# Tuning a minibinder against a DUF3006 domain

The target was a DUF3006 domain-containing protein from Bacillota: MHTGIIDRFENRFAIIEYKDGSTKVMKKTRLPSDAQIGDQLFFHDDHSITIDTMGTAQLKKEIDTLADDLFEE

The starting design was a 92-residue minibinder: MSEISRSGISFKEFLKDLEENYNLNEESKVLINIEPKKDGIYITFYIFQKGKPIRIQRMVVPPNVDLEELIKVLRKSFRFRNKPGRVIIEVQ

Predicted starting complex, target first:
Amino acid sequence: MHTGIIDRFENRFAIIEYKDGSTKVMKKTRLPSDAQIGDQLFFHDDHSITIDTMGTAQLKKEIDTLADDLFEE
Amino acid sequence: MSEISRSGISFKEFLKDLEENYNLNEESKVLINIEPKKDGIYITFYIFQKGKPIRIQRMVVPPNVDLEELIKVLRKSFRFRNKPGRVIIEVQ
């Protein structure tokens, strides 16, 4: 079981970023229909893909904190 | 108080302003130009909607900021907050 984040959509494809910084392209039809840019996804052992709503919110908070530090806010 | 941004607006305030005053979407593009110099890393944000530039914003961060961390934070901040269709980052 792994996680990834939707970086962007390009036509019928989604670009997914993994924790190791690598990216993978997959069809949007593989994703939940309500998936959005910035959502963290669970890639389950049964090959299903779901949205990690709580993990997405946590990542947003973490990035906001890092931005505050870099911009000295 | 020393301002973090030489344009008089913080990065957090800039993103909030975009959220409140512009509805960026999959047709929007953000181009970010990064110029590392001896006295700071200069960042220019170009915001495009429907192929037209709607906002240009400039900021400066300390020269010792890790460039790869800066790029990561900039890309992810727009991804989570404004959700533009594309974020393009160029380093000069």

The site had two parts. A target helix presented Leu59, Ile63, Leu66, Ala67, Leu70 and Phe71, flanked by Lys60, Asp64 and Asp68 and followed by a tail of Glu72 and Glu73. Beside it, strands and a loop offered Ile5, Phe9, Gln36, Ile37 and Gly38 among the acidic Asp7, Glu10, Glu17 and Asp39.

All structures and binding changes here were computed, not measured in the lab. Each candidate was built from the best design so far, called the reference, and compared with it.

## 1. K83R/P84V

Binder Lys83 hydrogen-bonded to the backbone of target Ile37, which Pro84 only grazed. With K83R/P84V, predicted affinity fell. Arg83 kept the hydrogen bond, packed against target Gln36 and Ile37, and formed a salt bridge with Asp39, while Val84 stayed peripheral. These contacts did not explain the decline, and the starting design remained the reference.

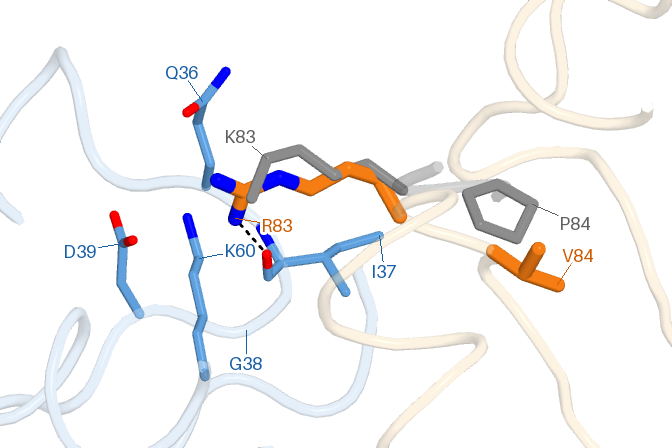
K83R/P84V near target Gln36, Ile37 and Asp39, with old side chains gray, new ones orange and target residues blue. Throughout, dashed lines are the polar contacts of just the one model drawn; the text goes by what most predictions agree on, which may be fewer bonds.

## 2. K12E/R79Y

Binder Lys12 paired with target Asp68, and its backbone bonded to Glu73. Binder Arg79 lay against target Ile5, Ile37 and Gly38 and bridged to Asp7 and Glu17. The variant's modelled hold was far weaker, with no reliable pose. Both mutations removed positive charge facing acidic residues, so either could have been responsible.

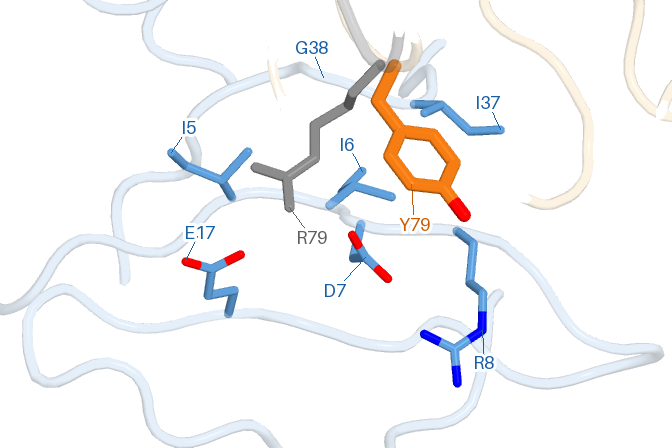
R79Y laid onto the reference pose, near target Asp7, Glu17 and Ile37.

## 3. I4A

Ile4, in the binder's first helix, had no lasting target contact. Trimming it to alanine had essentially no net effect on predicted binding. Ala4 also stayed clear of the interface, and the reference was kept.

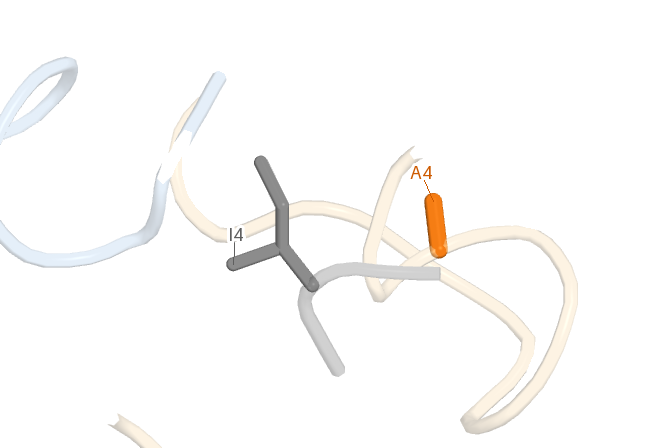
I4A with the old binder laid onto the new pose and no target residue close enough to draw.

## 4. K12Y/K76A

Binder Lys12 paired with target Asp68, while Lys76, in the third helix, rested on target Ile63. With K12Y/K76A, computed affinity fell, and the binder's placement became uncertain. Tyrosine cannot replace the salt bridge and alanine offers little packing surface, but the two effects could not be separated.

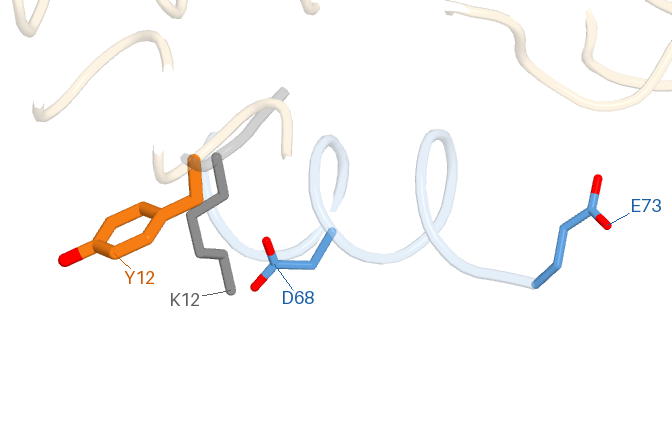
K12Y beside target Asp68 and Glu73.

## 5. R81E

Arg81, in the binder's third helix, just brushed target Asp64. The R81E variant's predicted hold was weaker, and no dependable pose emerged. Placing one carboxylate near another may have caused repulsion.

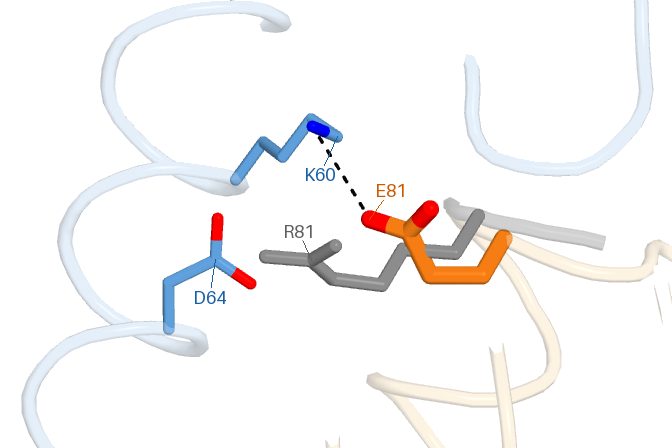
R81E near target Lys60 and Asp64.

## 6. R81N/P84V

Binder Arg81 and Pro84 sat at the fringe, skimming target Asp64 and Ile37 respectively. The changes brought a large predicted enhancement, and this candidate became the reference.

Asn81 hydrogen-bonded to target Lys60 and Asp64. An amide both donates and accepts hydrogen bonds, which plausibly suited these oppositely charged neighbors. Val84 still hardly met the target. Elsewhere, binder Arg86 gained a bond to the backbone of target Phe9, and binder Lys83 lost its bond to Ile37. Asn81 offered the clearest explanation, though it was not tested alone.

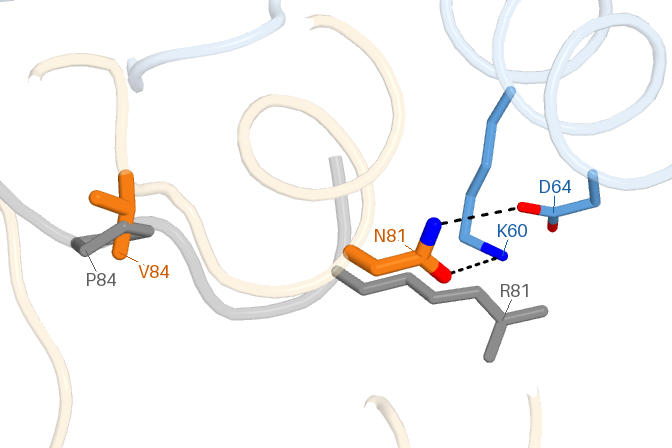
R81N/P84V, with target Lys60 and Asp64 drawn.

## 7. M59Y/G85L

Binder Met59 packed against target Phe71 from a strand, and loop residue Gly85 lay lightly against target Asp7, Arg8 and Ile37. With M59Y/G85L, predicted affinity fell sharply, leaving no trustworthy pose. Added bulk may have crowded either spot, or the loop may have needed glycine's flexibility.

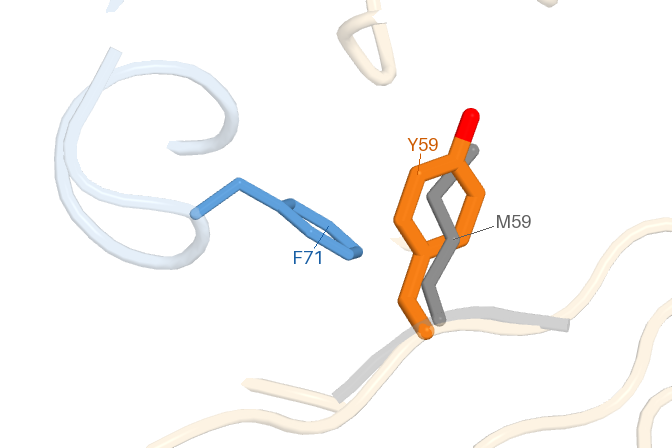
M59Y laid onto the reference pose, beside target Phe71.

## 8. K12M/R86I

Binder Lys12 paired with target Asp68, and binder Arg86 bound target Glu10 and the Phe9 backbone. The variant's computed hold was much weaker. Met12 settled against target Asp64, Ile86 made no stable contact, and binder Arg79 stopped packing on Asp7. Losing two salt bridges probably outweighed a new contact between binder Val61 and target Leu70.

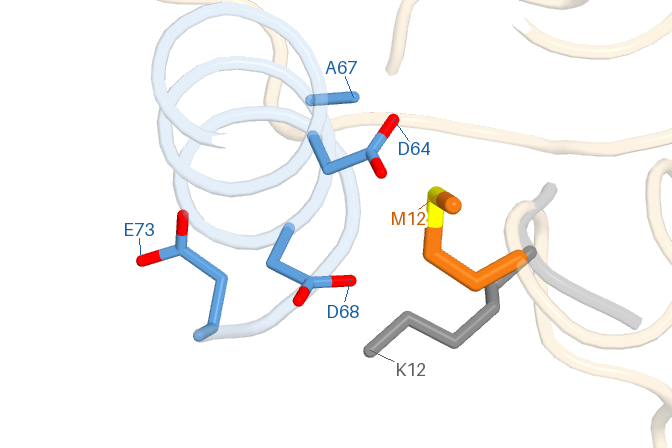
K12M among target Asp64, Ala67, Asp68 and Glu73.

## 9. F11Y/V61Q

Binder Phe11 and Val61 both packed against target Phe71, with Phe11 also covering Ala67. The changes brought a severe predicted impairment, and the complex could not be modelled with confidence. Each put a polar group into a hydrophobic cluster, where burial without a hydrogen-bond partner is usually costly.

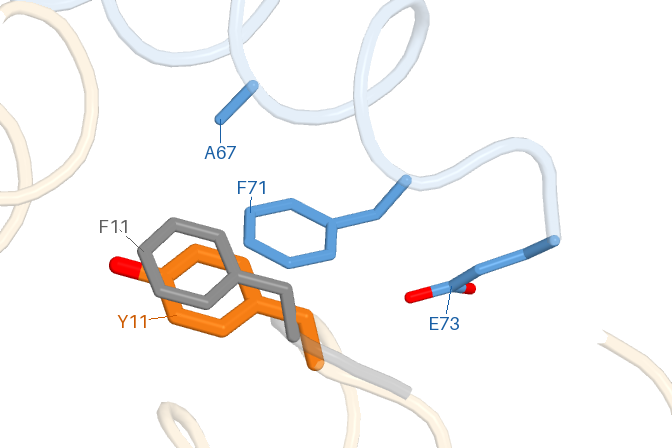
F11Y near target Ala67, Phe71 and Glu73.

## 10. K83R

In the current reference, binder Lys83 merely packed against target Ile37. With K83R, predicted affinity rose, and the mutation was carried forward.

Arg83 packed against target Gln36 and Ile37, hydrogen-bonded to Gln36 and the Ile37 backbone, and bridged to Asp39, although binder Arg86 lost its bond to Phe9. The broad guanidinium group likely helped by serving several partners at once. Candidate 1 had also carried Arg83 and Val84, but without Asn81, so the benefit appeared to depend on context.

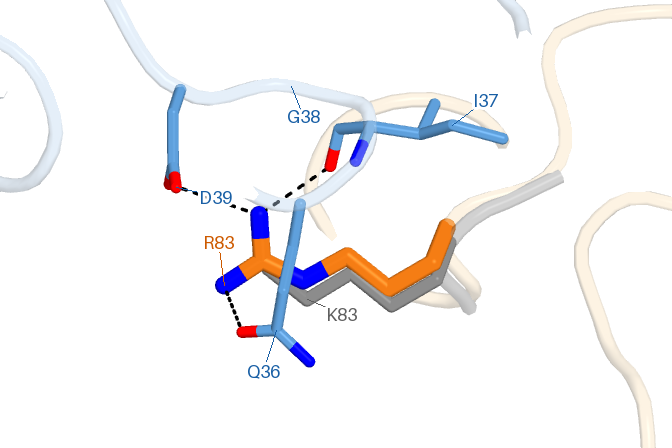
K83R beside target Gln36, Ile37, Gly38 and Asp39.

## 11. S2N

Binder Ser2 made only glancing contact with target Glu73. The S2N variant's modelled hold was about unchanged. Asn2 found no steady partner, and although binder Arg86 regained its bond to target Phe9, the reference stayed.

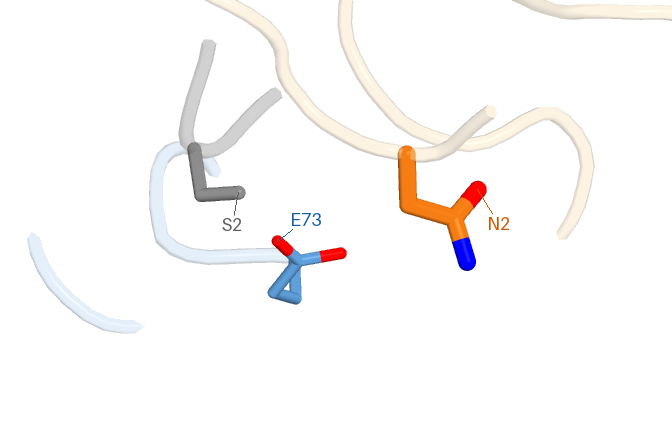
S2N near target Glu73, with the old binder laid onto the new pose.

## 12. F80S

Binder Phe80 nestled among target Gly38, Leu59, Lys60 and Ile63, where the two parts of the site met. Changing it to serine severely impaired predicted binding. Ser80 reached only Lys60, presumably leaving the largely nonpolar pocket unfilled.

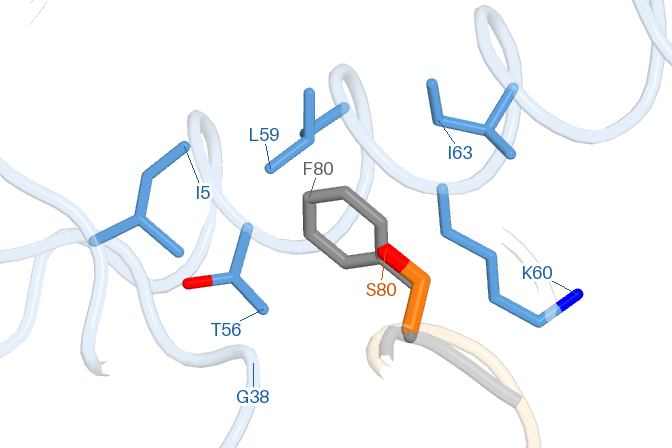
F80S among target Gly38, Leu59, Lys60 and Ile63.

## 13. F11I

Binder Phe11 covered target Ala67 and Phe71. With F11I, computed affinity dropped steeply, and no convincing pose remained. Isoleucine is also hydrophobic, so the ring's reach and flat shape probably mattered.

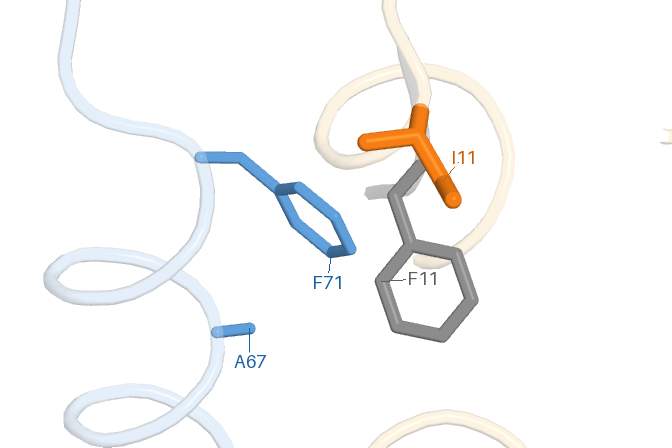
F11I beside target Ala67 and Phe71.

## 14. S10E/E26Y

Binder Ser10 grazed target Glu73, while binder Glu26 packed against target Phe9 and paired with Lys28. The variant's predicted hold was far weaker, and its pose was unreliable. The new glutamate may have repelled the target's acidic tail, and Tyr26 could not keep the salt bridge.

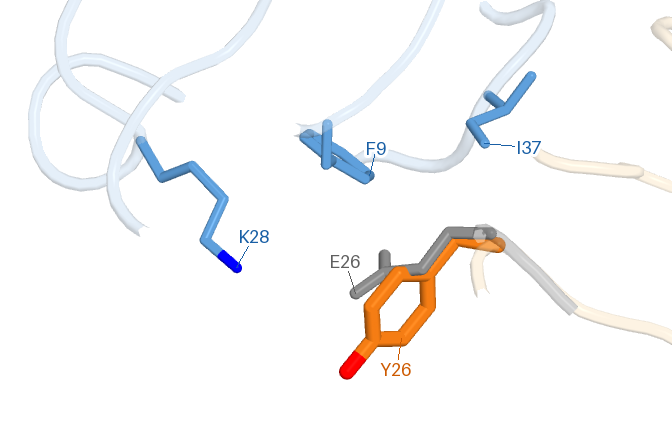
E26Y near target Phe9, Lys28 and Ile37.

## 15. S2R/K76F

Binder Ser2 skimmed target Glu73, and binder Lys76 rested on target Ile63. The two changes impaired modelled binding.

Arg2 packed against target Glu73, Phe76 spread across Ile5, Leu59 and Ile63, and binder Arg75 gained a salt bridge to Glu17. However, binder Asn81 lost its bonds to both Lys60 and Asp64. The third helix may have shifted, trading those bonds for less useful contacts.

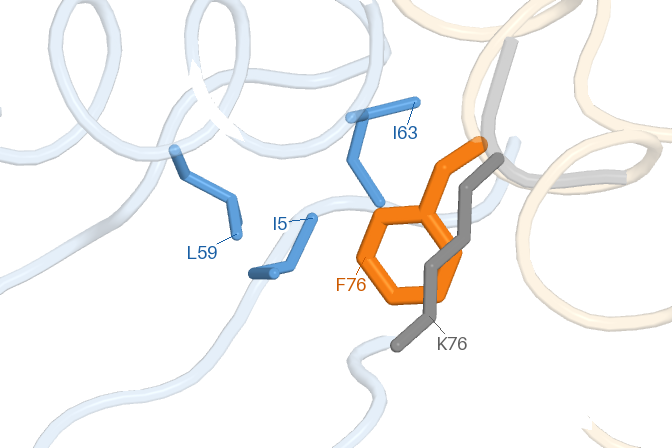
K76F against target Ile5, Leu59 and Ile63.

## 16. I4F/L74T

Binder Ile4 had no steady target contact, while Leu74 packed against target Phe71. With I4F/L74T, predicted affinity rose, making this the new reference. Phe4 remained off the interface and the smaller Thr74 still met Phe71. The contacts did not account for the gain, and neither mutation could be credited alone.

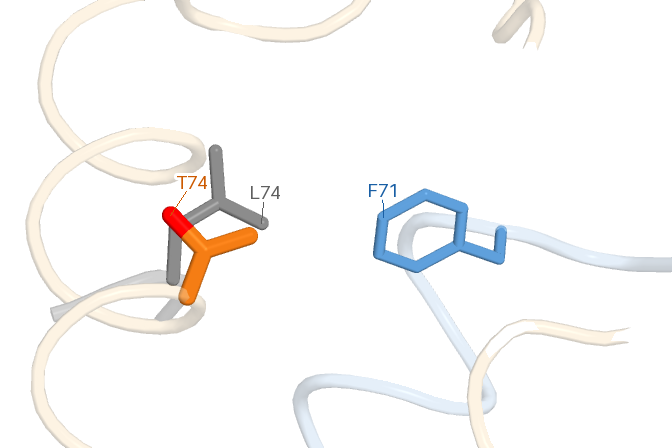
L74T beside target Phe71.

## 17. F80N

Binder Phe80 occupied the pocket formed by target Gly38, Leu59, Lys60 and Ile63. The F80N variant's computed hold was much weaker, with no well-defined pose. As with serine, a small polar side chain seemed a poor substitute for the ring.

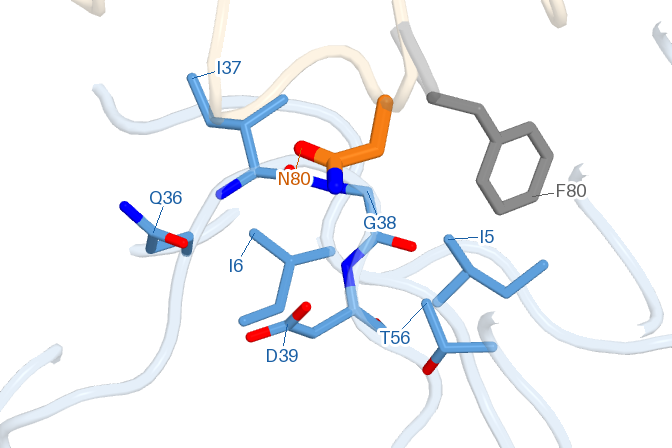
F80N laid onto the reference pose, near target Ile5, Ile37, Gly38 and Thr56.

## 18. P62K

Binder Pro62 lay in a loop against target Glu72. Changing it to lysine had little net effect on predicted binding, so the reference was kept.

Lys62 packed along target Asp69 through Glu72, and its backbone bonded to that of Leu70, which proline's nitrogen cannot do. Binder Val60 and Phe45 gained contacts with target Glu72 and Phe71 respectively, but binder Lys12 lost its salt bridge to Asp68. Gains and losses may have cancelled.

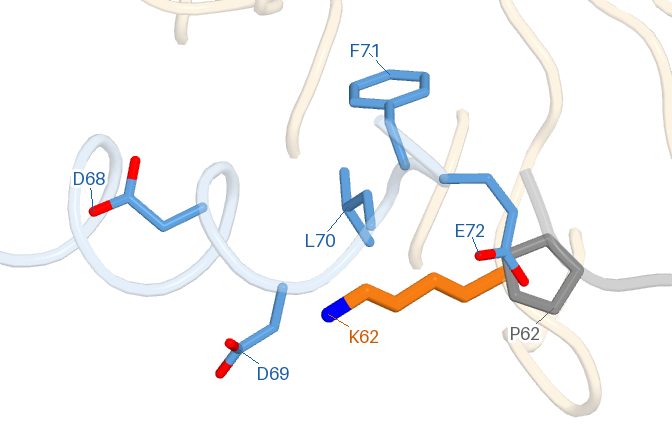
P62K alongside target Asp68 through Glu72.

## 19. L70H

The binder's Leu70 packed against target Phe71. With L70H, predicted affinity fell sharply. His70 touched target Leu70 and Phe71, but binder Ile43 and Thr74 both lost contact with Phe71. The rigid, polar ring probably disrupted the cluster around that residue.

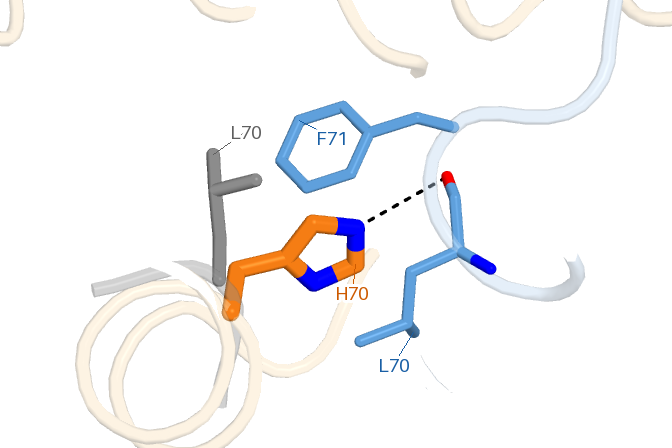
L70H near target Leu70 and Phe71.

## What this target wants

The best design was candidate 16, carrying I4F/L74T/R81N/K83R/P84V. It had a confidently modelled interface and was predicted to bind far better than the start.

Its sequence was: MSEFSRSGISFKEFLKDLEENYNLNEESKVLINIEPKKDGIYITFYIFQKGKPIRIQRMVVPPNVDLEELIKVTRKSFRFNNRVGRVIIEVQ

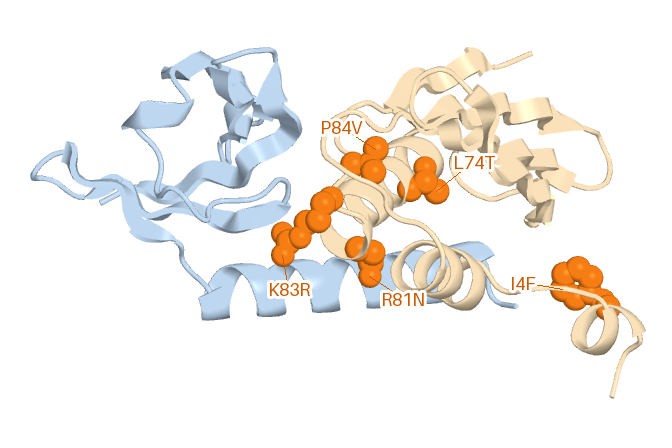
The final complex, with the target pale blue, the binder pale orange and side chains that differ from the start as orange spheres.

The predictions favored two hydrophobic anchors. Binder Phe11, Ile43, Met59, Val61, Leu70 and Thr74 surrounded target Phe71, while binder Phe80 filled the pocket by target Leu59 and Ile63. Single mutations gave the firmest support for aromatic rings at binder positions 11 and 80 and leucine at 70.

Around these anchors, the predictions favored matched polar groups: binder Asn81 between target Lys60 and Asp64 and, with it present, Arg83 reaching Gln36, Ile37 and Asp39. Binder Lys12, Arg79 and Arg86 met target acids, and binder Glu26 met target Lys28. Keeping these charges looked prudent, though each was only changed alongside another mutation.

The models disfavored shrinking either phenylalanine, putting histidine at binder position 70 and placing an acid at 81. Binder positions 2, 4 and 62 tolerated change, and extra contacts alone did not ensure better predicted binding.